Student: The target is a DUF2442 domain-containing protein from Actinomycetota: MLEVTVLRPYAQFPDETVIAYSDIREDQTVEIAIERPRDWGFDSARCLMPAYRWFDIDGFSDKDLAGFELFLRNNAPLIFEFANDPNSGWRAA

The starting binder is a nanobody, numbered sequentially along its chain: QVQLQESGGGLVQPGGSLRLSCAASGFTVSGYSMGWVRQAPGEGREWVSAISRYLGLTYYADSVKGRFTIARDNVKNTLYLLMDSLKSDDTAVYYCARRLGPGRGGRRGPFYWGQGTQVTVSS

Modelled complex:
């Protein structure tokens, strides 16, 4: 069985952390992936919205995740708008 | 059982090219952040390139940027390092490395290693 989750970039932070989102799922959830470059490779984590359930955490501290969750909560309306539109994408400033 | 087997090293002249391979077993290369670490005689280990778990983002050390390319082949379950324009300073043992995985927040260095493959750049 081939399982593919398509992730599209939503934001890139000054430290080069990238936050990406999936298409909306049938159960009305969106999967978030967060990746941060380190001198040891990449830190990563996933979050399922709107429950904000974190999983597959590798390298991020609890403080990191709390900051990302605040970001996701503040951005949830736009993230869900993008996730519902398969032709939407990163919007330049 | 996680195993990493490096190959493809050898003796090349300056300006030459090599492709290193890291055959993985016990896990899927696309499921983890992986990379290449090198160690020259009498020096510490240097993380020269990495590829991210989910998005395929790449990192390169400044000393190799523009000359080295990291790639994954999910069909062969293999990580590659394509090295061009090799310099004598690139002489080292090159190790494939994988992050230990989820639950290892904030830690440096803990990863699985291969046995290494020697790259020697000499005229």
């Amino acid at each position: 069985m081939l399982e593919v989750t398509v992730l599209r970039p939503y934001a890139q932070f000054p430290d080069e952390t990238v936050i990406a989102y999936s298409d909306i799922r049938e159960d009305q959830t969106v999967e978030i992936a967060i990746e941060r470059p380190r001198d040891w490779g990449f830190d990563s984590a996933r979050c399922l919205m709107p429950a904000y359930r974190w999983f597959d955490i590798d390298g991020f501290s609890d403080k990191d995740l709390a900051g990302f969750e605040l970001f996701l909560r503040n951005n949830a309306p736009l993230i869900f708008e993008f996730a519902n539109d398969p032709n939407s994408g990163w919007r330049a400033a | 059982q996680v195993q990493l087997q490096e190959s493809g090293g050898g003796l090349v002249q300056p300006g030459g090219s090599l492709r290193l391979s890291c055959a993985a077993s016990g896990f899927t290369v696309s499921g983890y952040s992986m990379g290449w670490v090198r160690q020259a005689p009498g020096e510490g280990r240097e993380w020269v390139s990495a590829i991210s778990r989910y998005l395929g983002l790449t990192y390169y050390a400044d000393s190799v940027k523009g000359r080295f390319t990291i790639a994954r082949d999910n069909v062969k379950n293999t990580l590659y390092l394509l090295m061009d324009s090799l310099k004598s300073d690139d002489t080292a043992v090159y190790y494939c490395a994988r992050r230990l995985g989820p639950g290892r927040g904030g830690r440096r260095g803990p990863f699985y290693w291969g046995q290494g493959t020697q790259v020697t750049v000499s005229s």

Where do they meet?

Tutor: The site spans target strands carrying V18, E35 and F42, and loops carrying W40 and the acidic D39, D56 and D58. The binder's CDR2 loop covers the strands, while CDR3 reaches the loops. All structures and binding effects here are computed estimates that experiments would have to confirm.

Student: Consider the binder mutations R to E at position 99 and R to P at 108. Do they raise, lower, or preserve binding?

Tutor: They lower predicted binding sharply. In the baseline, our best design so far, R99 forms a salt bridge with target D58, while R108 pairs with target D39 and rests against W40. Both positive charges disappear, but the mutant has no reliable pose, and neither mutation can be blamed alone.

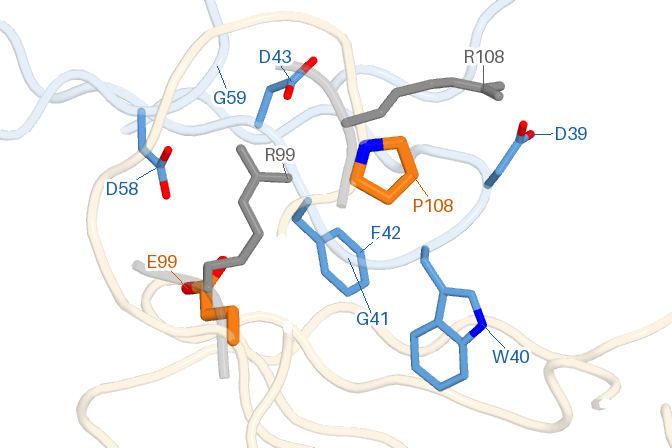
Mutations R to E at 99 and R to P at 108 near target D39, W40 and D58, with old side chains gray, new ones orange and target residues blue. Throughout, dashed lines are the polar contacts of just the one model drawn; the text follows the consensus of the predictions, so the two can differ.

Student: Would S to L at position 33, R to H at 53 and Y to D at 54 be a gain or a loss?

Tutor: A large predicted loss. Baseline S33 hydrogen-bonds to the target's F42 backbone, R53 pairs with target D56, and Y54 lies against target A33, E35, S44 and R46. The new contacts are uncertain, though aspartate beside E35 may be repelled.

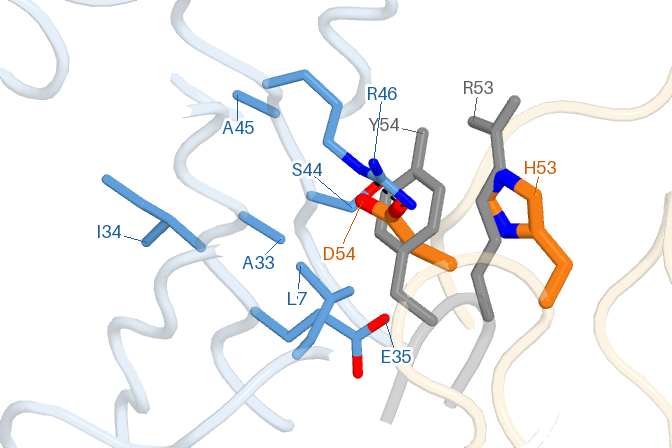
Y to D at 54 and R to H at 53, with target E35, S44 and R46.

Student: Rate R to F at position 99, P to T at 102 and R to P at 108: helps, hurts, or neutral?

Tutor: Hurts, by prediction. The arginines that pair with target D58 and D39 are removed again, whereas P102 only grazes target I57 and D58. No dependable pose shows what the replacements do.

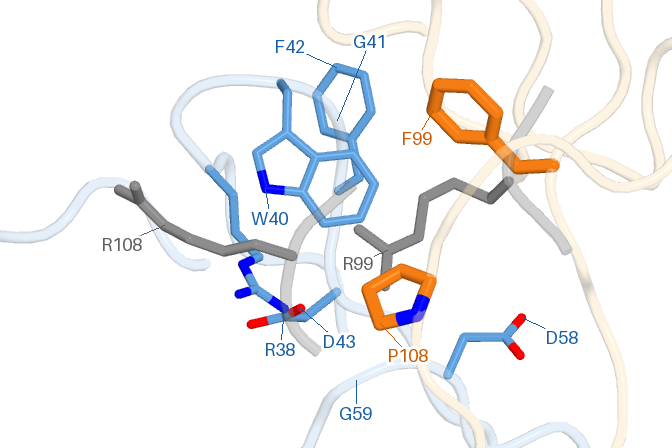
R to F at 99 and R to P at 108, with target W40 and D58.

Student: How does Y to N at position 54, with G to P at 101 and P to T at 102, compare with the baseline?

Tutor: It is predicted to outperform it, and becomes the baseline. N54 keeps tyrosine's backbone hydrogen bond to target E35, and its small amide adds bonds to E35 and R46. T102 hydrogen-bonds to target D58, which proline only brushed, while P101 hardly touches it, like the glycine before. Nearby, binder R104 gains contact with target I57, and binder G105 a backbone bond to target F60. Better polar pairing plausibly helps, though the mutations share the credit.

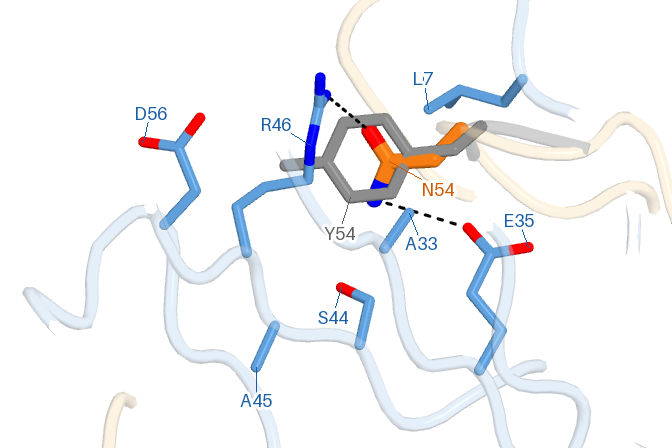
Y to N at 54, with target A33, E35 and R46.

Student: True or false: G to S at position 56 with L to R at 57 makes a weaker binder.

Tutor: True, it is predicted to be much weaker. G56 only skims target E35, but L57 sits against target V18 and F42. The mutant cannot be placed reliably; perhaps a charged side chain suits that hydrophobic patch poorly.

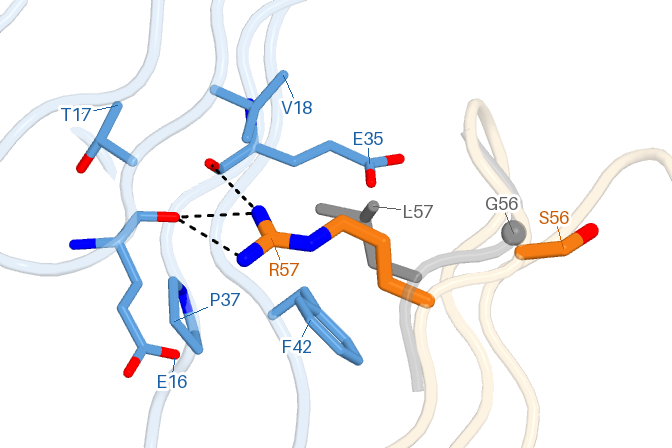
L to R at 57 and G to S at 56, with target V18, E35 and F42.

Student: Consider G to N at position 103 and G to D at 106. Do they raise, lower, or preserve binding?

Tutor: They roughly preserve predicted binding, so the baseline stays. Both glycines trade backbone bonds to target G59 for glancing contacts, and binder R104 loses its salt bridge to target D62. New bonds from binder S33 and R99 to the target's F42 backbone, and R99's new pairing with target D43, may compensate.

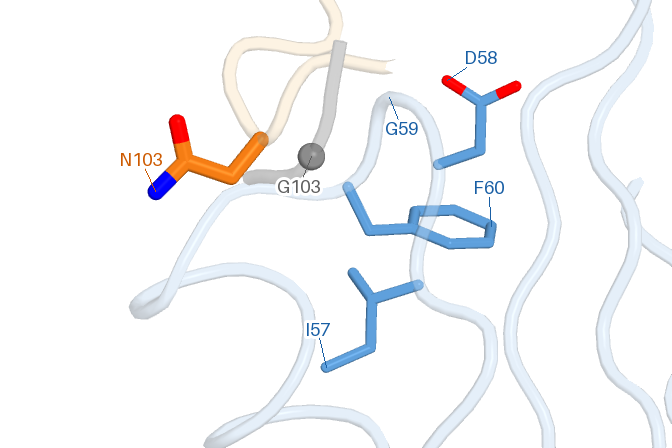
G to N at 103, with target G59 and F60.

Student: Would S to F at position 52 and R to F at both 104 and 107 be a gain or a loss?

Tutor: A heavy computed loss, with no trustworthy pose. S52 hydrogen-bonds to target E35 beside F42, R104 engages target I57 and D62, and R107 barely reaches target W40. Phenylalanine can supply neither serine's hydroxyl nor arginine's charge, which may explain it.

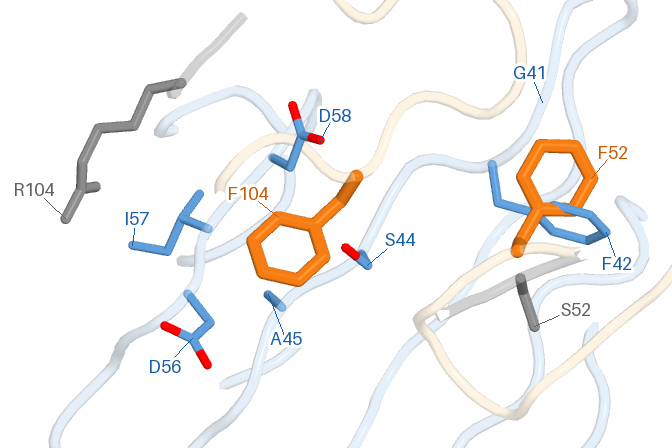
R to F at 104 and S to F at 52, overlaid on the baseline pose with target F42 and I57.

Student: Rate I to V at position 51 with R to K at 99: helps, hurts, or neutral?

Tutor: Neutral in the prediction, and neither is kept. Either residue at 51 scarcely meets target F42. Lysine retains arginine's contact with target W40 and its salt bridge to D58, so the chemistry changes little.

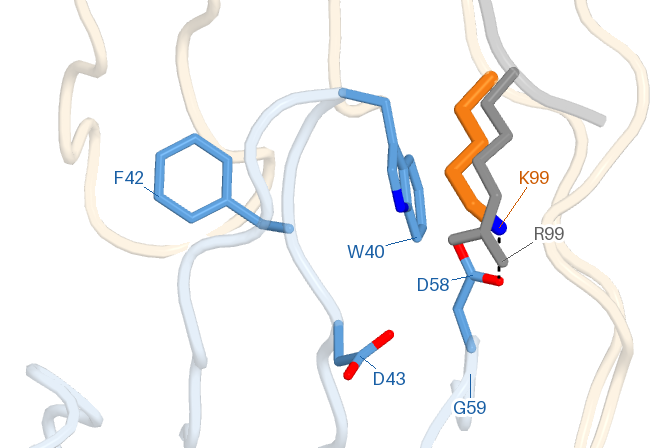
R to K at 99, with target W40 and D58.

Student: Evaluate S to I at position 52, G to Y at 105 and F to Y at 111 against the baseline.

Tutor: This mutant is expected to underperform badly. Isoleucine lacks the hydroxyl that S52 offers target E35, and tyrosine might distort the turn where G105 bonds to the target's F60 backbone. F111 only brushes target W40. The new contacts are unresolved.

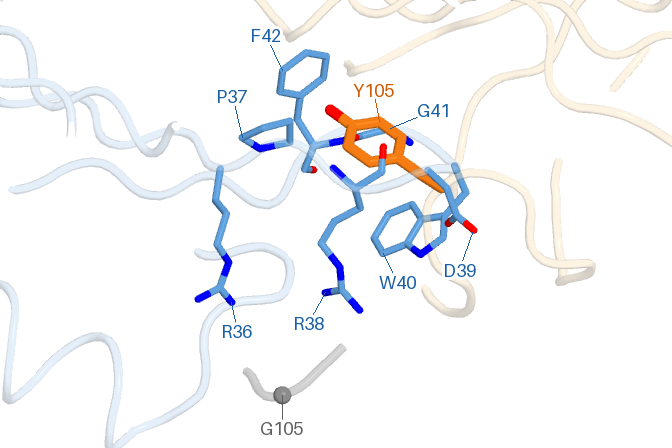
G to Y at 105, overlaid on the baseline pose with target R38, D39 and W40.

Student: True or false: S to A at position 33, L to W at 57 and R to S at 104 weaken binding.

Tutor: True, modelled binding falls steeply, and no clear pose emerges. Baseline S33 makes little contact, but L57 lies against target V18 and F42, where tryptophan may be too bulky. Serine at 104 also lacks the reach and charge that arginine brings to target I57 and D62.

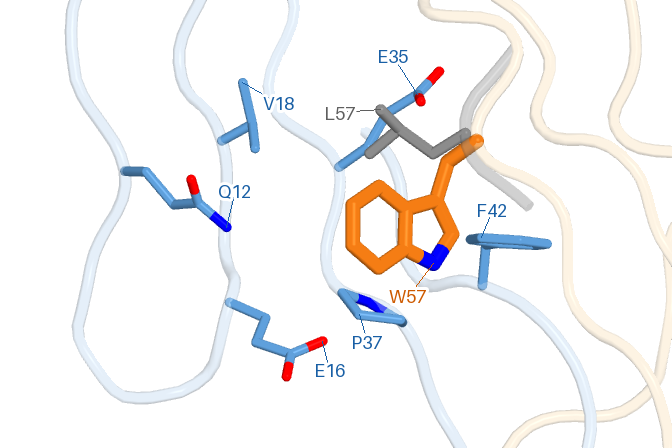
L to W at 57, with target V18, P37 and F42.

Student: Consider R to L at position 99 and G to A at 105. What happens to binding?

Tutor: It is predicted to drop. Leucine loses the salt bridge to target D58 and only grazes W40, while alanine loses glycine's backbone bond to target F60. The pose shifts, and binder T102 and G103 lose bonds to target D58 and G59, suggesting that the disturbance spreads along CDR3.

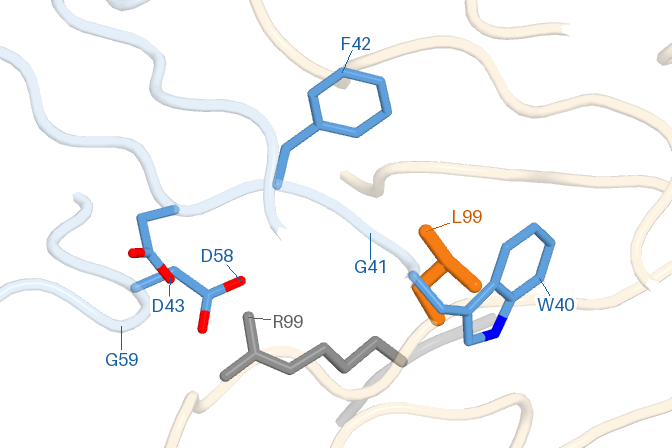
R to L at 99, with target W40, G41 and D58.

Student: Would S to N at position 33 with R to V at 108 be a gain or a loss?

Tutor: A predicted loss. Where serine hardly touched, N33 hydrogen-bonds to the target's F42 backbone, S44 and D58. But V108, though still against target W40, cannot pair with D39, and binder G103, G105 and G106 lose their backbone bonds to target G59 and F60. Those losses seem to outweigh the gains.

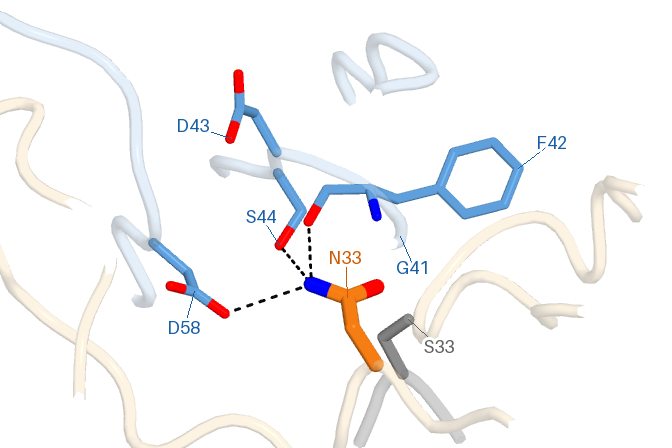
S to N at 33, with target F42, S44 and D58.

Student: Rate A to Y at position 50, T to H at 102 and G to V at 103.

Tutor: They hurt predicted binding greatly, leaving the pose uncertain. A50 sits just beside target G41 and F42, where tyrosine may not fit. The other mutations could disturb the bonds from T102 to target D58 and from G103 to target G59.

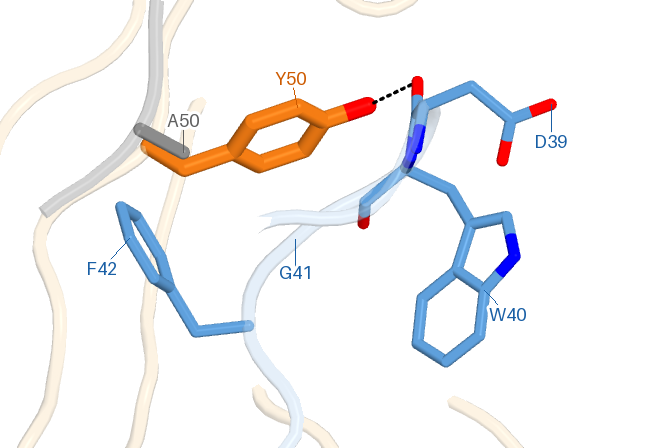
A to Y at 50, with target G41 and F42.

Student: Evaluate S to G at position 52, Y to F at 59 and F to Y at 111 against the baseline.

Tutor: The prediction puts this mutant far behind, without a credible pose. It removes the S52 hydroxyl that bonds to target E35, and the hydroxyl of Y59, which lies against target D39 and F42. It adds one at 111, near target W40. Which change matters most is unclear.

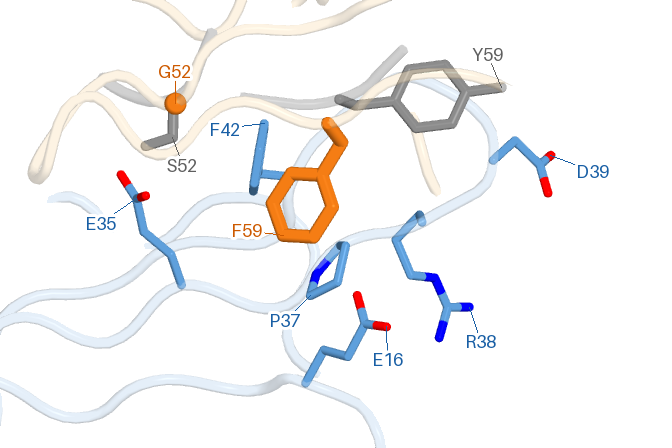
Y to F at 59 and S to G at 52, with target E35, D39 and F42.

Student: True or false: S to N at position 33 with R to E at 99 makes a weaker binder.

Tutor: False, it is predicted to bind more strongly and becomes the baseline. N33 replaces serine's faint touch with packing against target F42 and a hydrogen bond to its backbone. E99 swaps a salt bridge for a like charge near target D58, so its contacts don't explain the gain. Elsewhere, binder L57 and P101 gain contact with target P37 and D58, while binder R53 loses its salt bridge to target D56. Each mutation appeared earlier in a losing mutant, so their partners seem to matter.

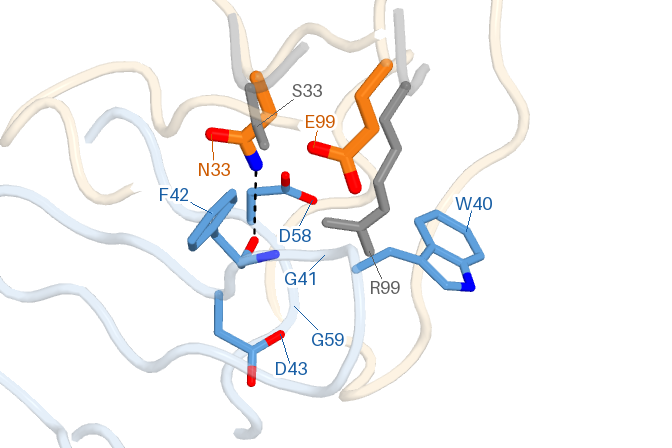
R to E at 99 and S to N at 33, with target F42 and D58.

Student: Consider E to N at position 99 and G to I at 103. Do they raise, lower, or preserve binding?

Tutor: They lower computed binding severely. Asparagine removes the like charge near target D58, but baseline G103 makes backbone bonds to target I57 and G59, and a branched side chain may prevent that close approach. Without a reliable pose, this remains an inference.

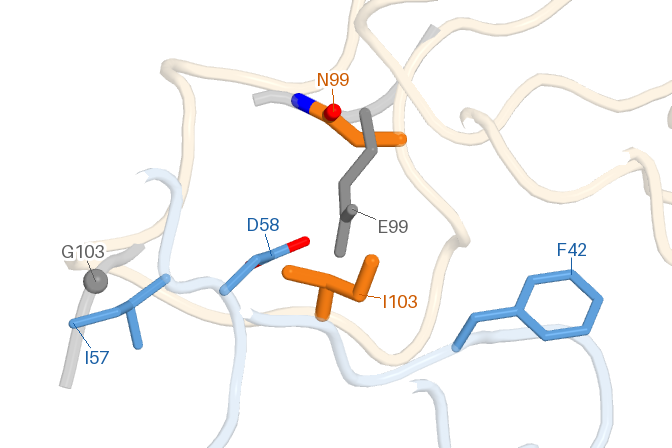
G to I at 103 and E to N at 99, overlaid on the baseline pose with target I57 and D58.

Student: Would N to A at position 33, R to K at 53 and R to P at 108 be a gain or a loss?

Tutor: A loss, as modelled. Alanine gives up the bond to the target's F42 backbone. Lysine keeps the bond to target S44 but loses D56. Proline rests against target R38 and W40, removing a like charge but also a bond to R38's backbone. The thinner hydrogen bonding may be responsible.

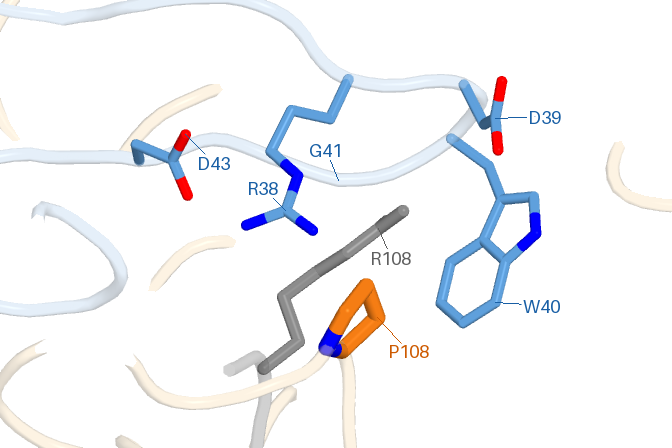
R to P at 108, with target R38 and W40.

Student: Which design is best overall?

Tutor: The one carrying S to N at 33, Y to N at 54, R to E at 99, G to P at 101 and P to T at 102. It is predicted to be far better than the start, with moderate confidence in its interface: QVQLQESGGGLVQPGGSLRLSCAASGFTVSGYNMGWVRQAPGEGREWVSAISRNLGLTYYADSVKGRFTIARDNVKNTLYLLMDSLKSDDTAVYYCARELPTGRGGRRGPFYWGQGTQVTVSS

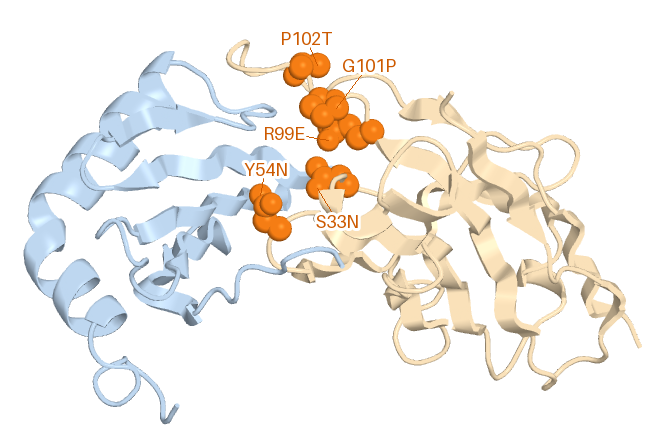
The final complex, with the target pale blue, the binder pale orange and side chains that differ from the start as orange spheres.

Student: So what does this target want from a binder?

Tutor: The predictions favor compact polar side chains along its strands: binder N33 for the target's F42 backbone, S52 for target E35, and N54 for target E35 and R46. Around them, leucines at 55 and 57 cover target L7, V18, P37 and F42, while the binder's aromatic W47, Y59 and F111 meet target W40. In CDR3, they favor T102 and glycines at 103 and 106 for backbone bonding along target I57 to G59. Binder arginines at 53, 104 and 108 reach target D56, D62 and R38 respectively, but position 99 need not be positive.

They disfavor mutants that replace S52, put arginine or tryptophan at 57, valine or isoleucine at 103, or proline or valine at 108, or enlarge A50 or G105. Because these mutations all came in combinations, each preference is an inference.